A binder for this site had to cover hydrophobic side chains while also accommodating the polar and charged groups among them, on a surface made partly of helices and partly of loops. Burying nonpolar atoms is generally favorable, but a polar group that loses its water needs a new partner. The target was a putative toxin-antitoxin system antitoxin component of the TIGR02293 family from Ekhidna, possibly a single domain of that protein.

Target sequence: MKFYKIKEAKSDEVKEAVAAYGFTKDDMAGILGVSEKTYYNMMQKPTLGQEKSDRFHFIQQIFESGEEALGSKNSLSNWLKTPQPMLDGYVPLDMMRTITGSNRVLQILGRIKHGITA

The starting design was a 71-residue minibinder that met the target with two helices.

Starting sequence: SRREDLEAALKYGTEAYNDVAARLKEAQRELAANGEDGEEGERGEAYVQKLKNMLTFLAAYISDILRELAQ

This is the structural model for those sequences.
């Protein structure tokens, strides 16, 4: 049986994303699906491993799409942190704590990016 | 409160609209300056249209927030 292998993400790339978008460590730990304690231990290692690298690459895709859709890193950061009426009042960053919520956030940003109003 | 949440969404939605609008103005200037080359001109026009479509979405989003605030 063949296993799909991905390029592993560096822990420094995660730290750079936290700084670039003004997230807290708690925000990033939640997005990666880990406790704050586990996040701290992960950041002591040079890479995330396959599972968390795959997750982080998906998160990066959401950030890139959102920065394009909303015009800047700052606008994306503020949008992600604000309760959204189009998401029944949920905060997109909190939704991104799950795979299903992350996919819905990506879908909404894709609609904005491509101008799909319906 | 719901009103405070809607006001924050309006504020930041307006900021996003302004960010995209600024990108549109820059893209239009670049097209006017450089857009006579065939493939480059077509790519520039497509990018301008994409930004216009994004602004249409953001305008509808802001309008929906304003409608909610009026209720």
């Amino acid at each position: 049986m063949k296993f799909y292998k991905i390029k592993e993400a560096k822990s420094d790339e995660v730290k750079e994303a936290v700084a670039a978008y003004g997230f807290t460590k708690d925000d990033m730990a939640g997005i990666l699906g880990v406790s704050e304690k586990t996040y701290y231990n992960m950041m002591q290692k040079p890479t995330l491993g396959q599972e968390k690298s795959d997750r982080f690459h998906f998160i990066q895709q959401i950030f890139e799409s959102g920065e394009e859709a909303l015009g800047s890193k700052n606008s994306l950061s503020n949008w992600l942190k604000t309760p959204q009426p189009m998401l029944d009042g949920y905060v997109p960053l909190d939704m991104m704590r799950t795979i299903t919520g992350s996919n819905r956030v990506l879908q909404i940003l894709g609609r904005i990016k491509h101008g799909i109003t319906a | 409160s719901r009103r405070e949440d809607l006001e924050a969404a309006l504020k930041y939605g307006t900021e996003a609209y302004n960010d995209v609008a600024a990108r549109l103005k820059e893209a239009q200037r670049e097209l006017a300056a450089n857009g006579e080359d065939g493939e480059e001109g077509e790519r520039g026009e497509a990018y301008v249209q994409k930004l216009k479509n994004m602004l249409t979405f953001l305008a509808a989003y802001i309008s929906d927030i304003l409608r909610e605030l009026a209720q």

Nothing here was measured; every structure and outcome was computed. Each step made one mutation in the baseline, the best binder up to that point, and only improvements were carried forward.

## Step 1: D5Y

In the binder's first helix, D5 rested against target P83 and was replaced with tyrosine. D5Y seemed to diminish predicted affinity greatly. The variant could not be placed reliably on the target, so its contacts offered no explanation, though the large ring may have been hard to fit.

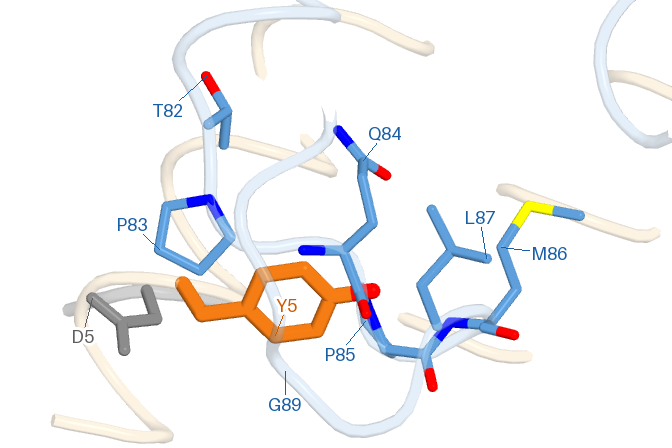
D5Y laid onto the baseline pose near target P83, Q84 and P85, with the old side chain in gray, the new one in orange and target residues in blue. These views use one predicted model apiece and draw its polar contacts as dashes; the text goes by what most predictions agree on, which may be fewer bonds.

## Step 2: M54K

M54, in the binder's second helix, lay against target A69 and K113 and was changed to lysine. For the modelled complex, M54K was a strongly affinity-reducing change. No trustworthy binding arrangement emerged. Placing a positive charge beside target K113, where a nonpolar chain had been, was a plausible cause.

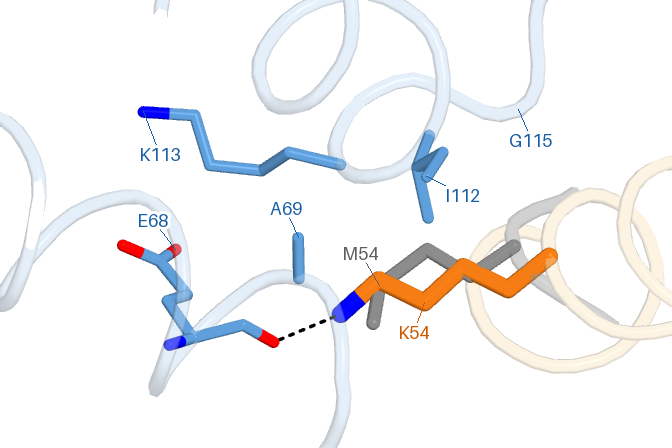
M54K with target E68, A69, I112 and K113.

## Step 3: D19Y

Tyrosine replaced D19, a first-helix residue that touched target G71 and hydrogen-bonded to target S72 and S75. The D19Y variant showed much poorer predicted binding, and its position on the target was uncertain. A compact carboxylate suits a pair of serine hydroxyls, and tyrosine probably could not reproduce that geometry.

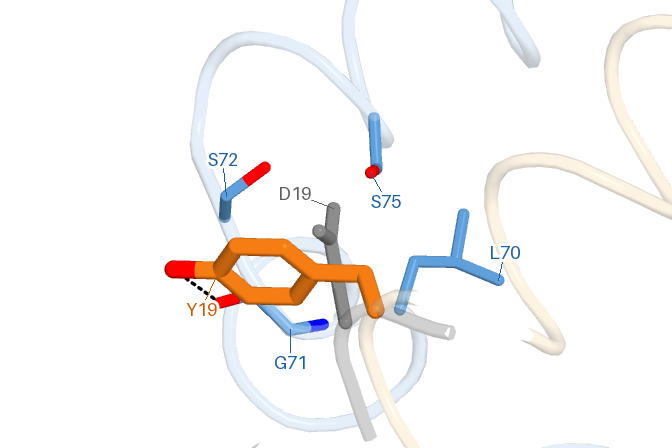
D19Y with target L70, G71, S72 and S75.

## Step 4: D5A

Binder D5, the neighbor of target P83, was trimmed to alanine. The computed effect on affinity was severely detrimental. No dependable complex was available to inspect, but removing the charge and shrinking the side chain was evidently no recipe for improvement.

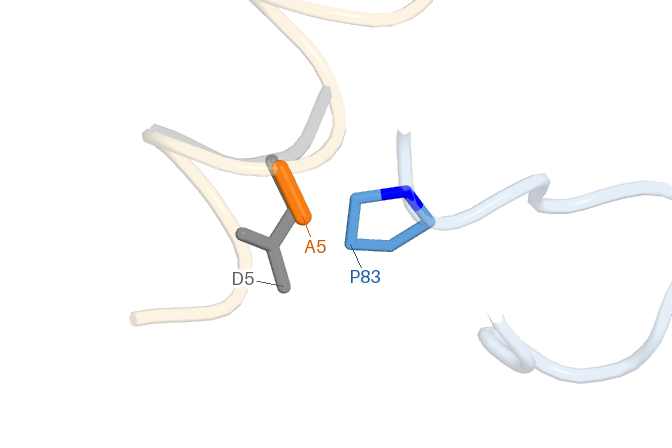
D5A laid onto the baseline pose beside target P83.

## Step 5: D5I

Isoleucine, branched and hydrophobic, took the place of binder D5 against target P83. In this mutant, predicted target binding was sharply diminished. I5 still touched target P83, and binder A9 gained a contact with target P85. These contacts did not explain the loss, a reminder that touching more of a target need not make a better design.

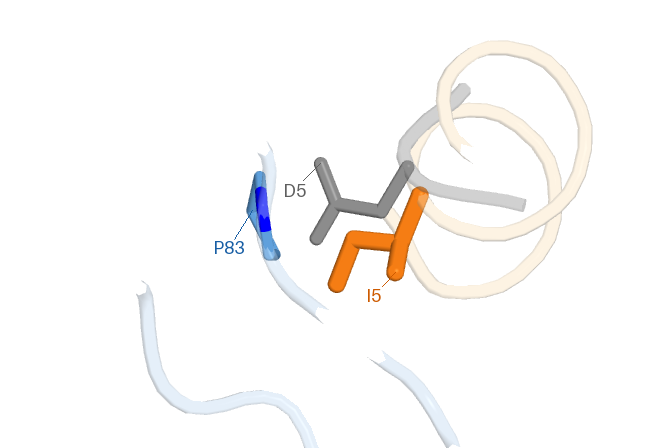
D5I beside target P83.

## Step 6: Y61I

Y61, on the binder's second helix, hydrogen-bonded to target Q84 and leaned on target M86 before it was changed to isoleucine. Y61I appeared to lower modelled affinity by a wide margin, leaving no well-defined complex. Isoleucine has neither the hydroxyl nor the reach of tyrosine, so both interactions may have been lost.

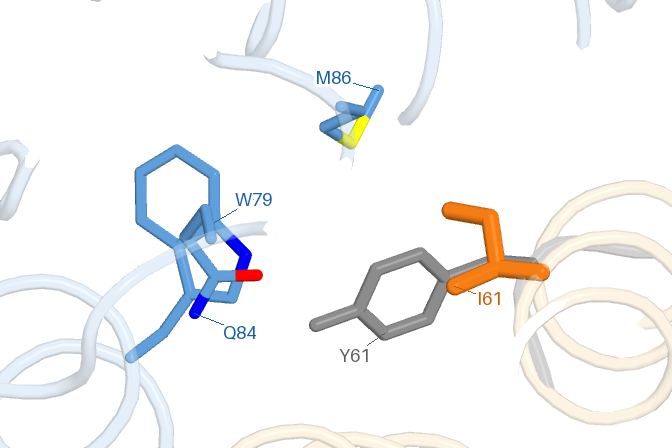
Y61I laid onto the baseline pose with target W79, Q84 and M86.

## Step 7: E15A

Alanine replaced E15, which only grazed target N74, S75 and N78 from the binder's first helix. E15A was predicted to be a strongly affinity-reducing change, and the binding mode became unclear. Such light contacts did not account for so large an effect, although a long polar side chain may have suited this polar patch.

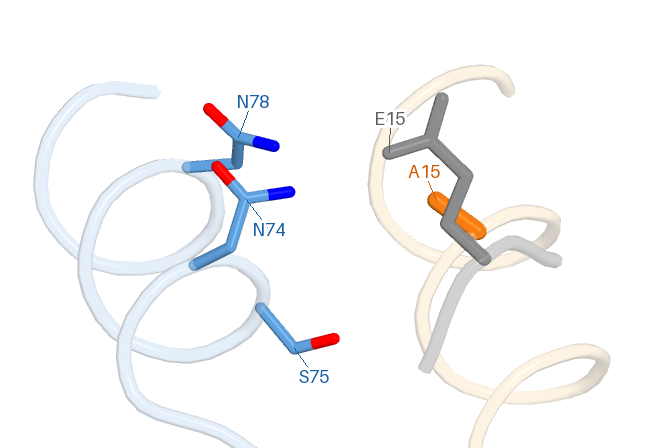
E15A with target N74, S75 and N78.

## Step 8: V20F

V20, in the binder's first helix, sat against target L70 and was enlarged to phenylalanine. The V20F variant showed far poorer computed binding and had no convincing placement. The ring may have needed more room than this closely fitted spot allowed.

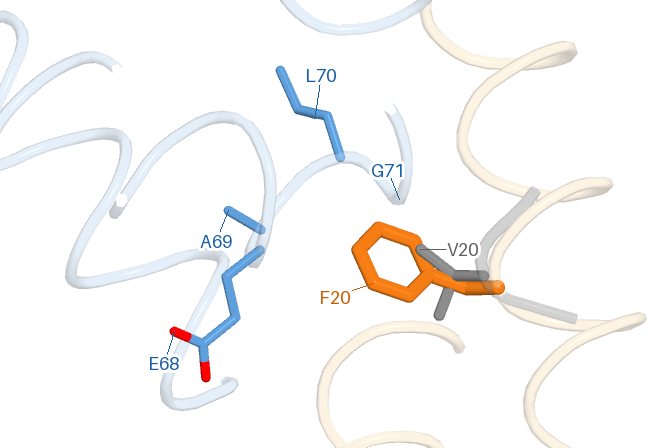
V20F laid onto the baseline pose with target E68, A69, L70 and G71.

## Step 9: D5V

Binder D5, still in contact with target P83, was exchanged for valine. The expected effect on affinity was highly detrimental, and the pose was unresolved. Valine, like isoleucine, branches next to the backbone, which helices tend to disfavor, but that could not explain the losses with alanine and tyrosine.

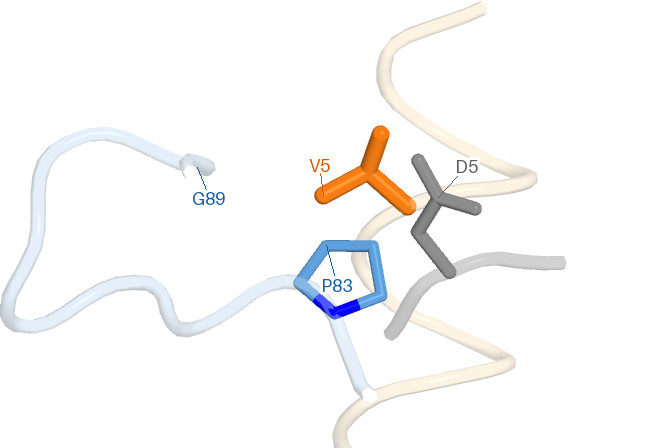
D5V with target P83 and G89.

## Step 10: L6D

L6, on the binder's first helix, lay against target P85 and was changed to aspartate. In this mutant, predicted target binding was roughly preserved, and the baseline kept leucine. D6 made only glancing contact with target P85, suggesting that the leucine's packing contributed little or that its loss was offset.

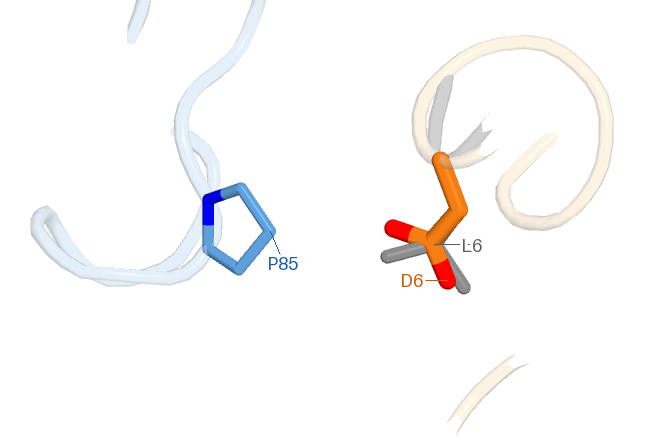
L6D beside target P85.

## Step 11: L6W

The same binder leucine, next to target P85, was replaced with tryptophan. L6W seemed to cut predicted affinity steeply, and no reliable contacts could be assigned. Taken with L6D, this suggested that the position tolerated a loss of hydrophobicity more readily than added bulk.

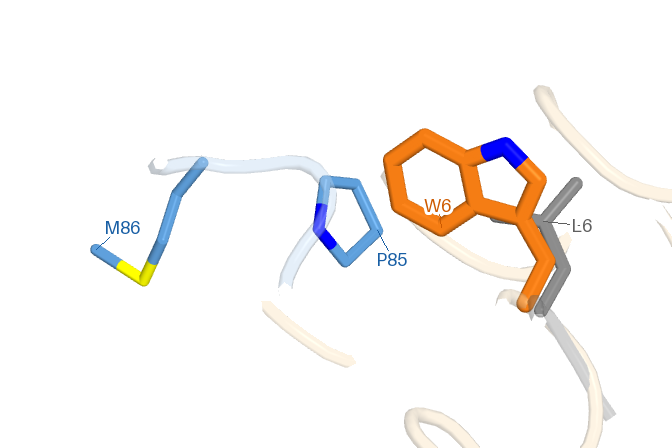
L6W laid onto the baseline pose with target P85 and M86.

## Step 12: D5L

Leucine, similar in shape to aspartate but nonpolar, replaced binder D5 at target P83. In the computed complex, D5L was a heavily affinity-reducing change. The variant found no clear place on the target, and hydrophobicity alone again appeared insufficient at this position.

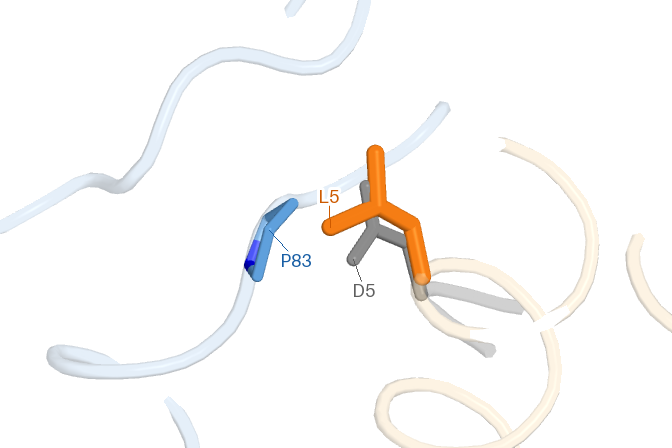
D5L beside target P83.

## Step 13: D5M

Binder D5, whose packing partner was target P83, was changed to methionine. The D5M variant showed better predicted binding and became the baseline. M5 kept the contact with target P83 and also reached target P85.

Proline rings offer nonpolar surfaces, and a long, flexible, unbranched chain could plausibly settle along both. Alanine may have been too short to do so, and valine, isoleucine, leucine and tyrosine unsuitably shaped.

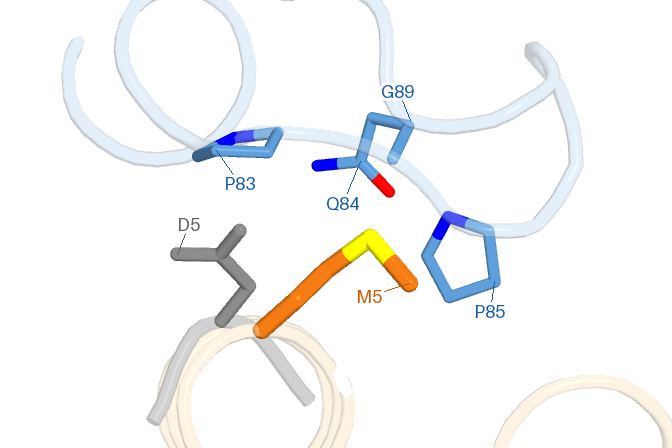
D5M with target P83, Q84, P85 and G89.

## Step 14: Y12V

With M5 in place, valine replaced Y12, a first-helix residue lying against target N78 and T82. The predicted effect on affinity was beneficial, and Y12V joined D5M in the baseline. V12 retained both contacts and added one with target W79, while binder E15 gained a hydrogen bond to target N78. The smaller side chain probably let the helix sit more snugly, so that a neighbor benefited too.

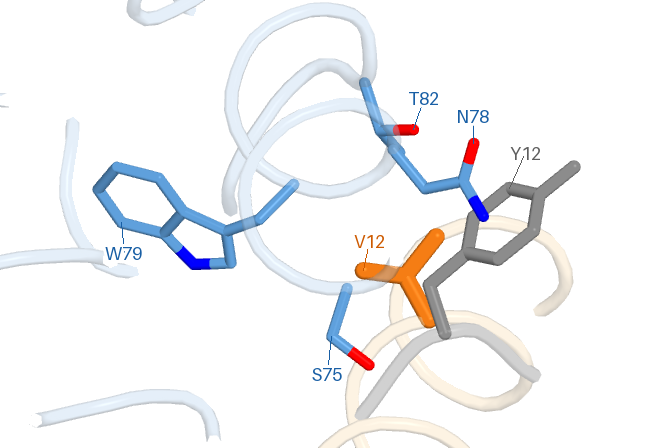
Y12V with target S75, N78, W79 and T82.

## Step 15: R23K

R23, in the binder's first helix, touched target G71 and hydrogen-bonded to its backbone. It was changed to lysine, which is also positively charged. Modelled target binding was essentially preserved in the mutant, and the baseline retained arginine.

K23 still touched target G71 but lacked the hydrogen bond, and binder D19 lost the packing contact it had with target S72 in this baseline. Neither interaction appeared to be decisive.

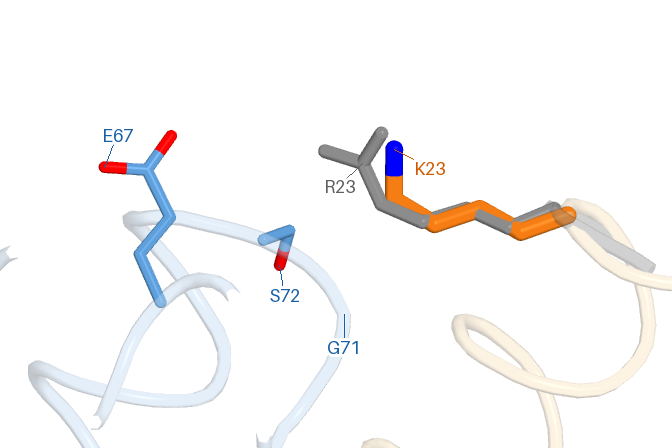
R23K with target E67, G71 and S72.

## Step 16: D19I

Isoleucine replaced binder D19, which lay against target G71 and S72 and hydrogen-bonded to target S72 and S75. D19I seemed to diminish predicted affinity and was not kept.

I19 touched only target G71, and binder V20 lost its contact with target L70. On the second helix, binder K50 gained packing against target E68, as did binder N53 against target H114. The binder may have shifted once the serine hydrogen bonds were gone, with the new contacts too weak to compensate. As with D19Y, the result pointed to a preference for a small hydrogen-bond acceptor.

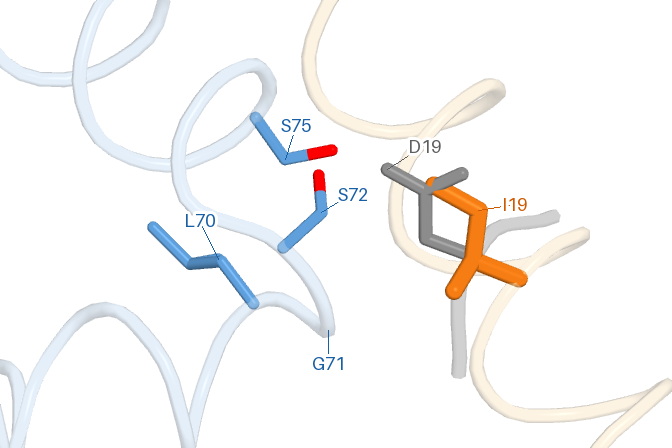
D19I with target L70, G71, S72 and S75.

## Step 17: E15Q

Binder E15, now hydrogen-bonded to target N78, was changed to its neutral counterpart, glutamine. For the modelled complex, E15Q was an approximately affinity-neutral change, so glutamate stayed. Q15 made a hydrogen bond to the same asparagine. Length and polarity thus seemed to matter more than charge, consistent with the loss from E15A in the earlier baseline.

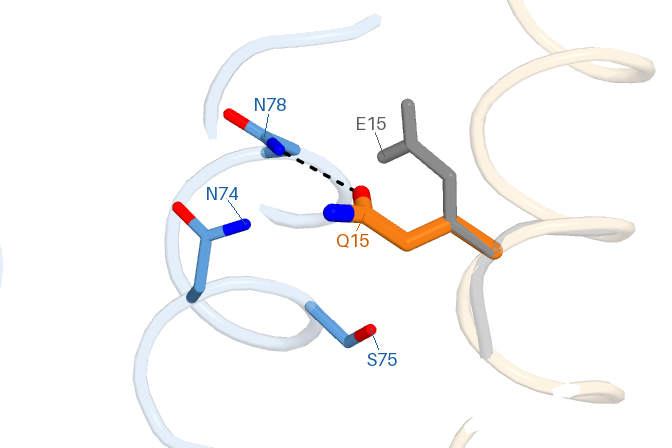
E15Q with target N74, S75 and N78.

## Step 18: G13N

G13, in the binder's first helix, had no consistent contact with the target and was replaced with asparagine. The G13N variant showed better computed binding and became the baseline. N13 hydrogen-bonded to target W79 and Q84, and binder Y61 gained a hydrogen bond to the backbone of target M86.

An amide can both donate and accept hydrogen bonds, so it probably satisfied polar groups that glycine could not reach. Replacing a flexible glycine may also have steadied the helix.

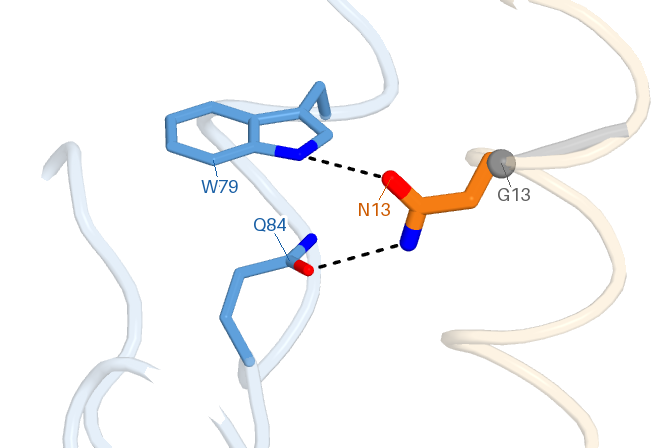
G13N with target W79 and Q84.

## The resulting design

The best design overall carried D5M, Y12V and G13N. Its predicted binding ranked far above that of the start, and its interface was modelled with confidence.

Final sequence: SRREMLEAALKVNTEAYNDVAARLKEAQRELAANGEDGEEGERGEAYVQKLKNMLTFLAAYISDILRELAQ

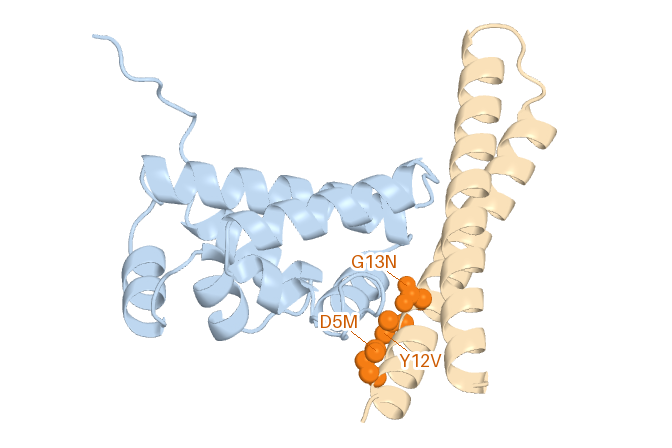
The whole final complex, with the target in pale blue, the binder in pale orange and the side chains introduced by D5M, Y12V and G13N as orange spheres.

## What the target wanted from a binder

On the binder's first helix, the predictions favored flexible methionine at position 5 across target P83 and P85, compact valine at 12 against target N78, W79 and T82, and a modest hydrophobic side chain at 20, which joined binder A16 on target L70. They also favored well-placed polar groups: asparagine at 13 for target W79 and Q84, glutamate or glutamine at 15 for target N78, and aspartate at 19 for target S72 and S75. Position 6 accepted leucine or aspartate, and position 23 arginine or lysine.

On the second helix, they favored methionine over lysine at 54, beside target A69 and K113, and tyrosine over isoleucine at 61, where it both packed and hydrogen-bonded along target Q84 to M86. Binder F57 nestled among target M86, R111, I112 and G115 to T117, binder L58 met target I112, and binder K50 formed a salt bridge with target E68, though no mutation tested these three.

The predictions argued against large aromatic rings at binder positions 5, 6, 19 and 20, alanine or branched hydrophobic residues at 5, a positive charge at 54, and the removal of hydrogen-bonding groups at 15, 19 or 61. Overall, they favored nonpolar side chains shaped to the available space, interspersed with partners for the target's polar groups.